Swapping side chains on a minibinder against a BolA family protein

The starting design is an 87-residue minibinder that rests its fourth helix across helices and strands of a BolA family transcriptional regulator from Pseudomonadota, with its third helix adding contacts alongside. All structures and shifts in binding here are computed, and none has been checked by experiment.

Target: MNASSAIPLNPAITPKASVAEMESRLRQALAPAELQLQDDSHQHAGHAGAREGGHYSLLIVSERFTGLNRVARHRLVYHSLGELMQRGIHALAIDARAPGER

Starting design: SNNLPEYTKEEIKEIMDKIIEQAEKELGEKAREIMKEAKKELLKEPGVNIDSLEAFVVKYFFKKMGYDNGLITEDELLTLIFKIALQ

Computed backbone of the complex, before any changes:
Amino acid sequence: MNASSAIPLNPAITPKASVAEMESRLRQALAPAELQLQDDSHQHAGHAGAREGGHYSLLIVSERFTGLNRVARHRLVYHSLGELMQRGIHALAIDARAPGER
Amino acid sequence: SNNLPEYTKEEIKEIMDKIIEQAEKELGEKAREIMKEAKKELLKEPGVNIDSLEAFVVKYFFKKMGYDNGLITEDELLTLIFKIALQ
Repeated sequence: MNASSAIPLNPAITPKASVAEMESRLRQALAPAELQLQDDSHQHAGHAGAREGGHYSLLIVSERFTGLNRVARHRLVYHSLGELMQRGIHALAIDARAPGER
Repeated sequence: SNNLPEYTKEEIKEIMDKIIEQAEKELGEKAREIMKEAKKELLKEPGVNIDSLEAFVVKYFFKKMGYDNGLITEDELLTLIFKIALQ
């Protein structure tokens, strides 16, 4: 748990990935036609959101997903996020589409 | 059919050993045993790549643990596996 102080006594505290950081990274890597990223960590249901790290829902539409299956699309998203995946992302629910799908 | 490079048996062992360790840490001994079983099965298969490894591990885990187990969701397990595989 983060200390209550907003001013770190020591820069060793690594902040969790923010929606803004994740969105910026995804826009640069995948040039999406549509991008909706929500932080669901406060969700009412069950304990999954209360455990560790952040829970996010992503809808992303990009030409880069054309011809990729579900696992390959997930891998491309994770690769695009890079080190942010190690900064407090516990679960990322991904809806990755090529343009014109559904 | 896939363009993805196949893992060697040694690479499968390395990836699965990390998954086994993390599963025990986060989910306990039953999860560890299930992932050890998954490792044994994957070592029998030819042509394993990242896609088939991840699909198999997720399917096998929930088949054995139960799809509504209260411990981990599919998205959480996929995230865990990809975090290890991106190492």

Every swap is in the binder. Each variant is built on and compared with the reference, the best design so far.

The first variant is T79->I/Q87->T. T79, in helix 4, lies against target H90 and A91 and hydrogen bonds to the L92 backbone, while terminal Q87 grazes target Q86. Computed binding goes down, and no reliable pose emerges. Isoleucine lacks threonine's hydroxyl, so losing that bond is a plausible cause.

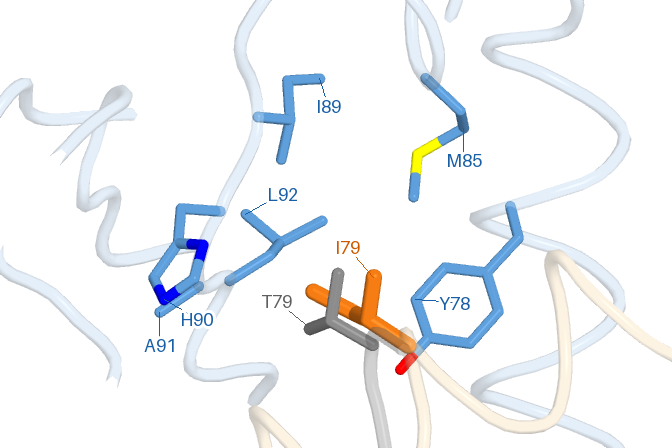
T79->I near target H90, A91 and L92, with the old side chain gray, the new one orange and target residues blue. These views use one predicted model apiece and draw its polar contacts as dashes; the text follows the consensus of the predictions, so the two can differ.

L78->F/T79->Y changes the same threonine and its neighbor, which brushes target R70 and Y78. The pair is predicted to be damaging. The binder's placement becomes uncertain, perhaps because two aromatic rings crowd this face.

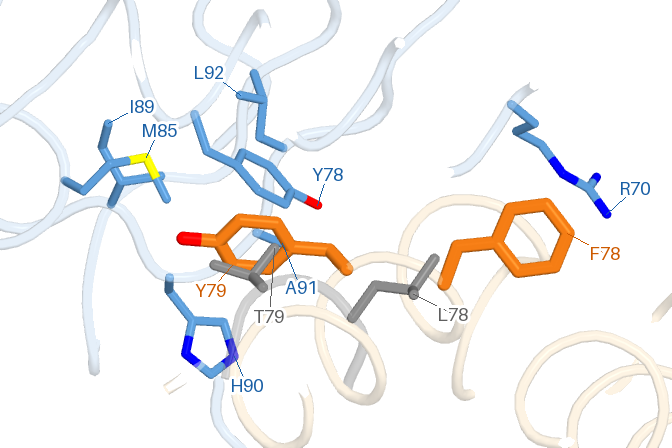
L78->F/T79->Y beside target R70, Y78, H90 and L92.

In D51->Y/E76->K, helix 3's D51 starts out touching target V71 and forming a salt bridge with R75. E76, in helix 4, meets target H55, H90 and A91, hydrogen bonding to H90. The model finds this variant less likely to bind and cannot place it firmly. Removing two acids may weaken attraction to a site bearing several arginines.

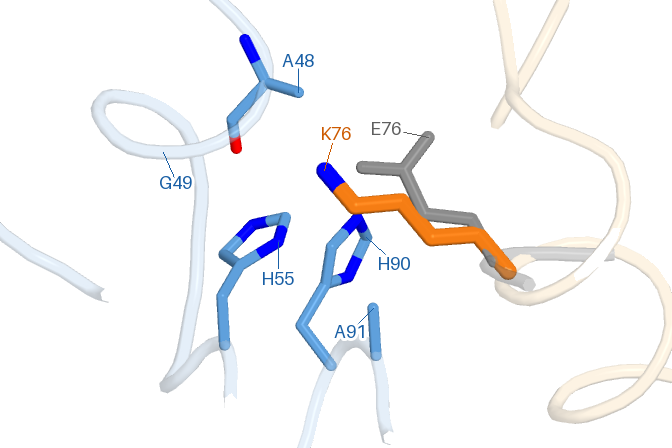
E76->K laid onto the reference pose, near target H55, H90 and A91.

I50->K/E76->F replaces that glutamate along with a helix 3 isoleucine resting on target R75. Computed binding falls, with no dependable pose. Lysine could repel the arginine, and phenylalanine cannot keep glutamate's hydrogen bond.

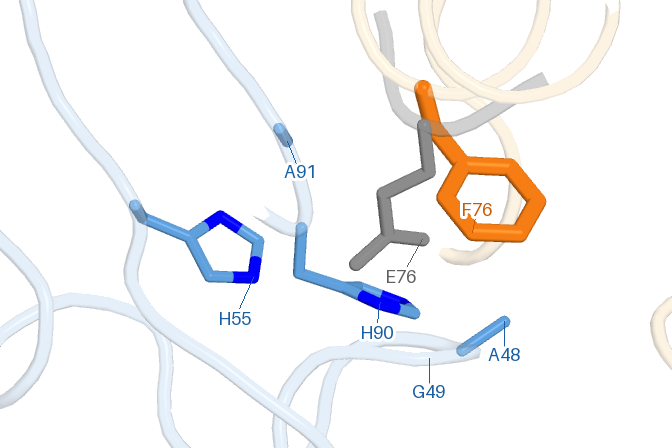
E76->F near target H55, H90 and A91.

E74->D/K83->L alters helix 4, where E74 pairs with target R70, and K83 lies on target M85 and hydrogen bonds to the I89 backbone. The swaps are predicted to be damaging, and the docking is unresolved. Aspartate may reach the arginine poorly, while leucine's side chain has no donor for the backbone.

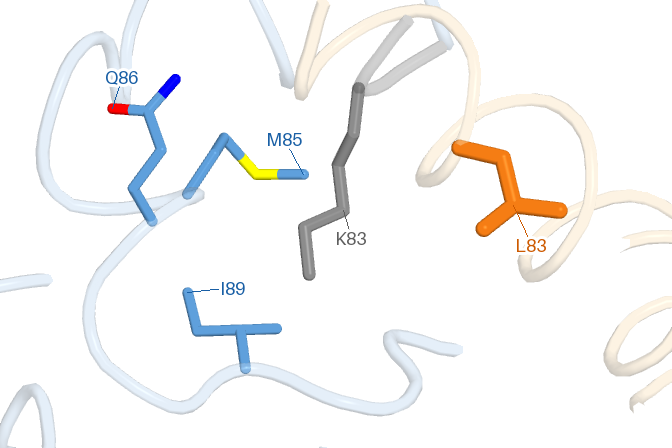
K83->L beside target M85, Q86 and I89.

G70->S/D75->V changes a loop glycine whose backbone bonds to target R51 and a helix 4 aspartate touching target A93. By the model, binding is less likely. No clear pose results; serine might restrict the loop, or branched valine might unsettle the helix.

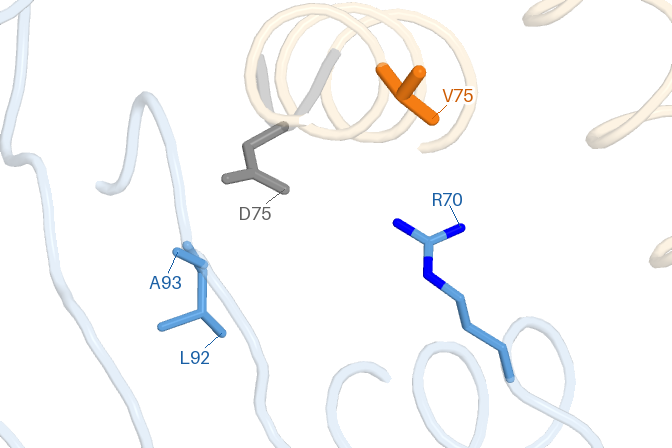
D75->V laid onto the reference pose, near target R70, L92 and A93.

L27->H/L80->M replaces leucines in helices 1 and 4, neither in steady contact with the target. Computed binding goes up, and this becomes the reference. The new residues make no lasting contact either, so the interface contacts do not explain the gain.

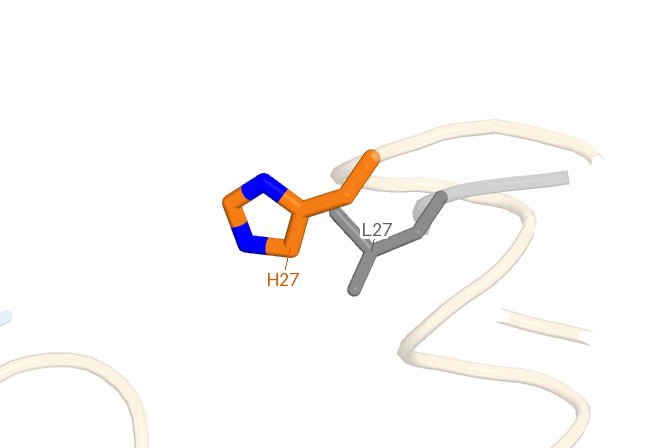
L27->H, with no target residue close enough to draw.

Next is D75->P/E76->R. In this reference, D75 forms a salt bridge with target R70 and touches L92 and A93, while E76 rests on target A91. Computed binding drops sharply, leaving no trustworthy pose. Proline may distort helix 4, and the pair also trades two negative charges for a positive one.

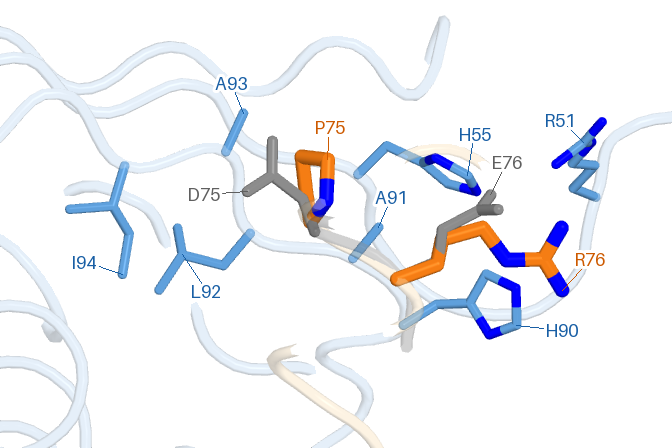
D75->P/E76->R near target H55, H90, A91, L92 and A93.

K40->E/K59->N swaps lysines in helices 2 and 3 that have no steady target partner. The change is predicted to be tolerated, about level with the reference, and is not kept. Neither new residue engages the target. Binder E76 loses its contact with target A91, suggesting that this contact alone matters little.

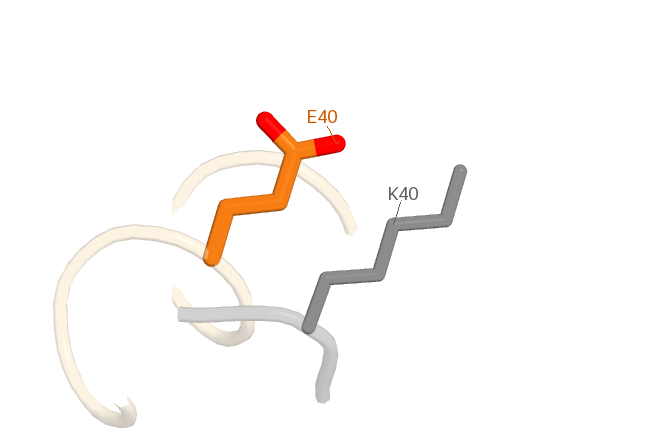
K40->E, with no target residue within drawing range.

D51->L/E76->S revisits the aspartate at target V71 and R75 and the glutamate at target A91. This variant is less likely to bind, by the model, and has no settled orientation. Leucine could still pack but cannot form the salt bridge, which may account for the loss.

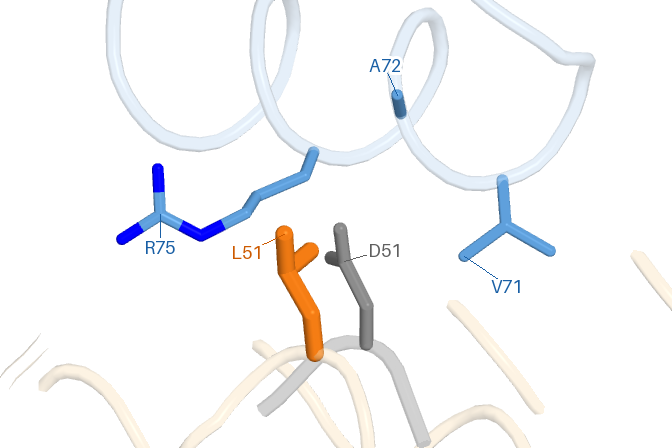
D51->L beside target V71, A72 and R75.

E26->L/K83->H changes a helix 1 glutamate that skims target H90, plus the lysine at target M85 and I89. Computed binding declines, and the pose is uncertain. Histidine may be too short to reach the backbone as lysine does.

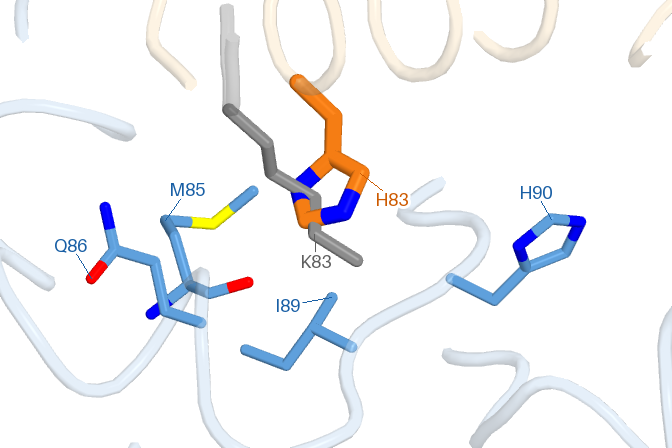
K83->H near target M85, Q86, I89 and H90.

E26->M/E74->R takes the same helix 1 position and the acid paired with target R70. Computed binding is essentially unchanged, so the reference stays. M26 settles against target H90, R74 has no steady partner, and E76 gains a hydrogen bond to target H47. Either the salt bridge is dispensable or the new contacts offset its loss.

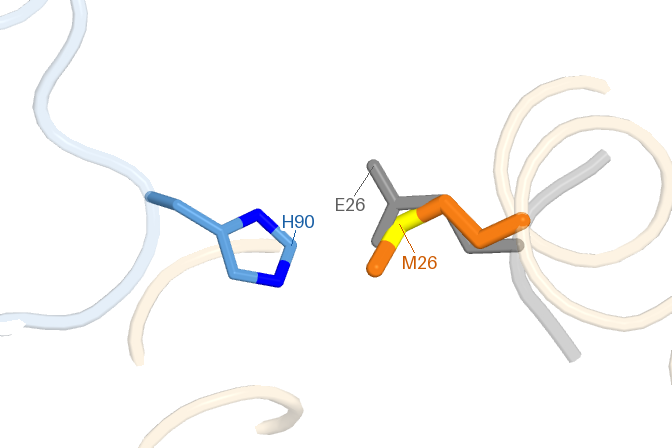
E26->M beside target H90.

A31->G/E54->T involves a helix 2 alanine without steady target contact and a helix 3 glutamate that only grazes target V71. It is predicted to be strongly advantageous and becomes the reference. T54 now sits against target V71, as does binder F82, and T79 gains a hydrogen bond to target Y78. A compact, uncharged residue probably suits the valine better, though glycine's share cannot be separated.

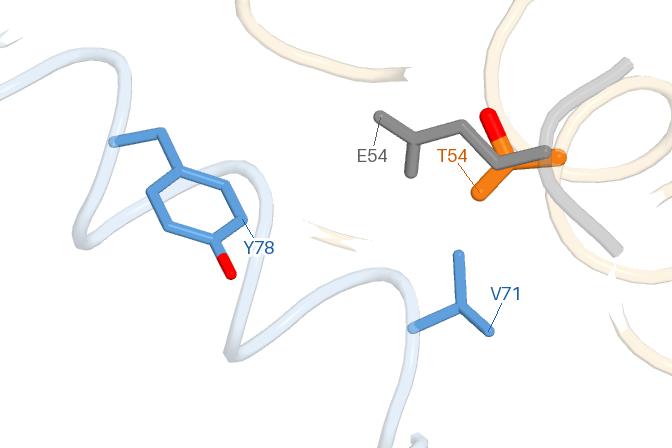
E54->T near target V71 and Y78.

T54->V/A55->S replaces that threonine and its neighbor, which lightly touches target V71. The pair is predicted to be tolerated, without a gain, and is not carried forward. Both contacts persist, suggesting that position 54 works through shape more than through its hydroxyl.

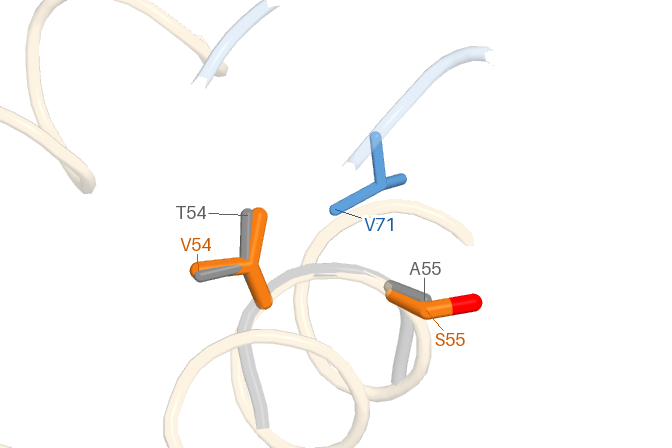
T54->V/A55->S beside target V71.

L4->F/D75->E changes a loop leucine lying on target R75 and the aspartate against target L92 and A93. Computed binding goes down steeply. F4 keeps its partner, but E75 holds only target A93, although E76 gains a hydrogen bond to target H90. The longer acid may fit the strand poorly despite having the same charge.

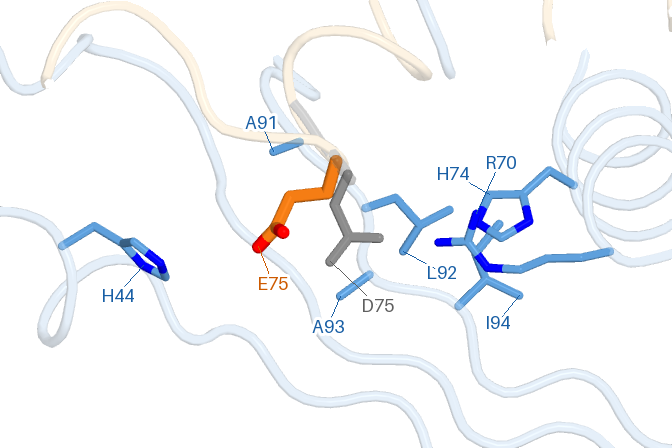
D75->E near target R70, H74, L92 and A93.

In E76->N/K83->N, the glutamate starts against target H55, H90 and A91, and the lysine at target M85 and I89. The model makes binding far less likely. N76 hardly reaches target A91, and N83 still touches target M85 but loses the backbone bond. Both replacements seem too short. New contacts from binder E74 to target R70, and from binder D75 to target R70 and H74, do not compensate.

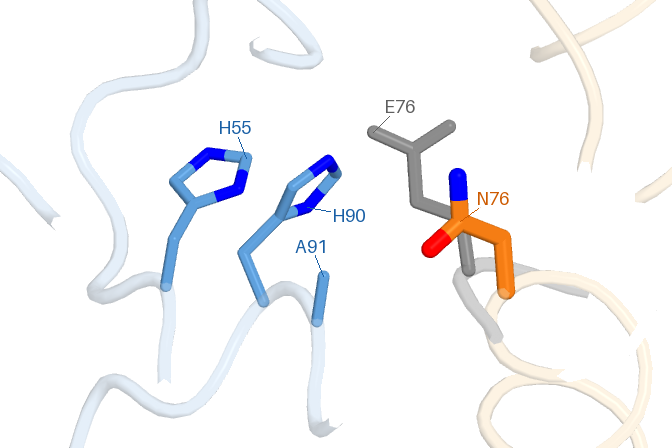
E76->N near target H55, H90 and A91.

L4->Q/F82->V swaps the leucine on target R75 and a helix 4 phenylalanine spanning target V71, R75 and Y78. This is predicted to be severely damaging. Q4 keeps its contact and adds a hydrogen bond to the arginine, but V82 reaches only target Y78. Binder D75 and L86 also lose target L92 and Y78, respectively, so the ring probably helps seat the whole helix.

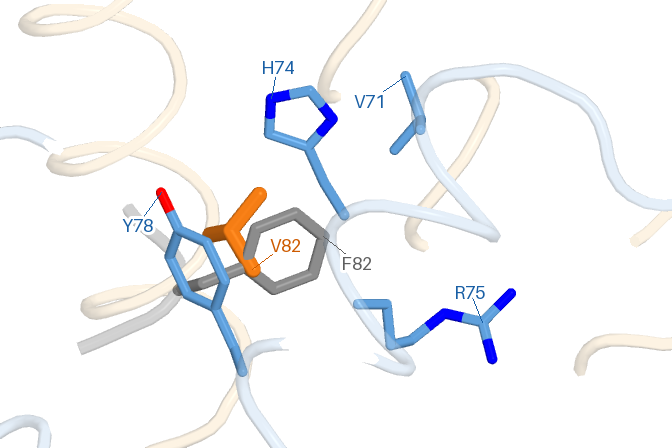
F82->V among target V71, H74, R75 and Y78.

D51->N/Q87->F changes the aspartate that touches target V71, A72 and R75 and pairs with the arginine, plus the glutamine near target Q86. Computed binding falls a long way. N51 keeps the packing without the salt bridge, and binder I50 loses target R75. F87 gains target G82 and M85, but the missing charge at position 51 probably outweighs this.

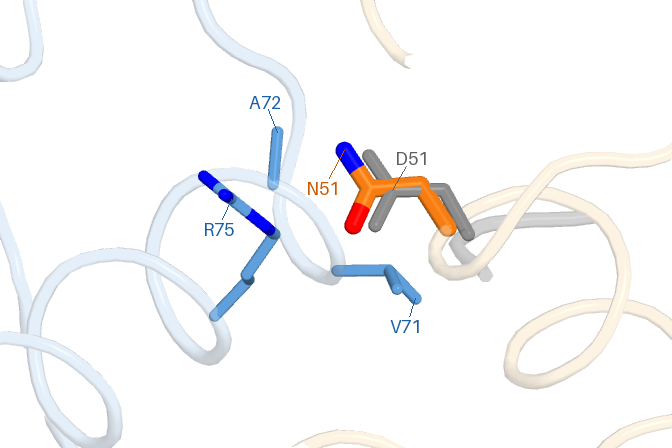
D51->N beside target V71, A72 and R75.

The best design overall carries L27->H/A31->G/E54->T/L80->M, and its computed binding is far above that of the start.

Final design: SNNLPEYTKEEIKEIMDKIIEQAEKEHGEKGREIMKEAKKELLKEPGVNIDSLTAFVVKYFFKKMGYDNGLITEDELLTMIFKIALQ

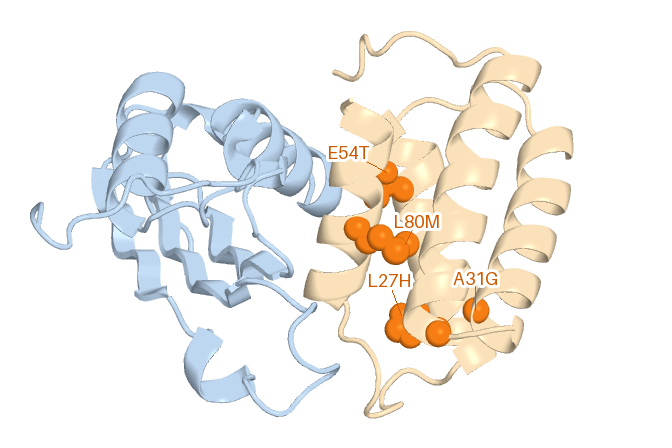
The final complex, with the target pale blue, the binder pale orange and side chains that differ from the start as orange spheres.

Against the target's V71, R75 and Y78 patch, the predictions favor a binder with an acid at 51, a large aromatic at 82 and a small branched residue, threonine or valine, at 54. Binder L4, I50 and L86 add nonpolar packing around them. Along target I89 to A93, they favor a short acid at binder position 75, glutamate's reach at 76, and threonine at 79 and lysine at 83 to bond with the target backbone. The salt bridge from binder E74 looks more negotiable.

The predictions argue against neutralizing binder position 51, shrinking 82, shortening 83, putting bulkier residues at 79, or replacing aspartate at 75. Since the swaps all come in pairs, each of these preferences is an inference about a position and has not been tested alone.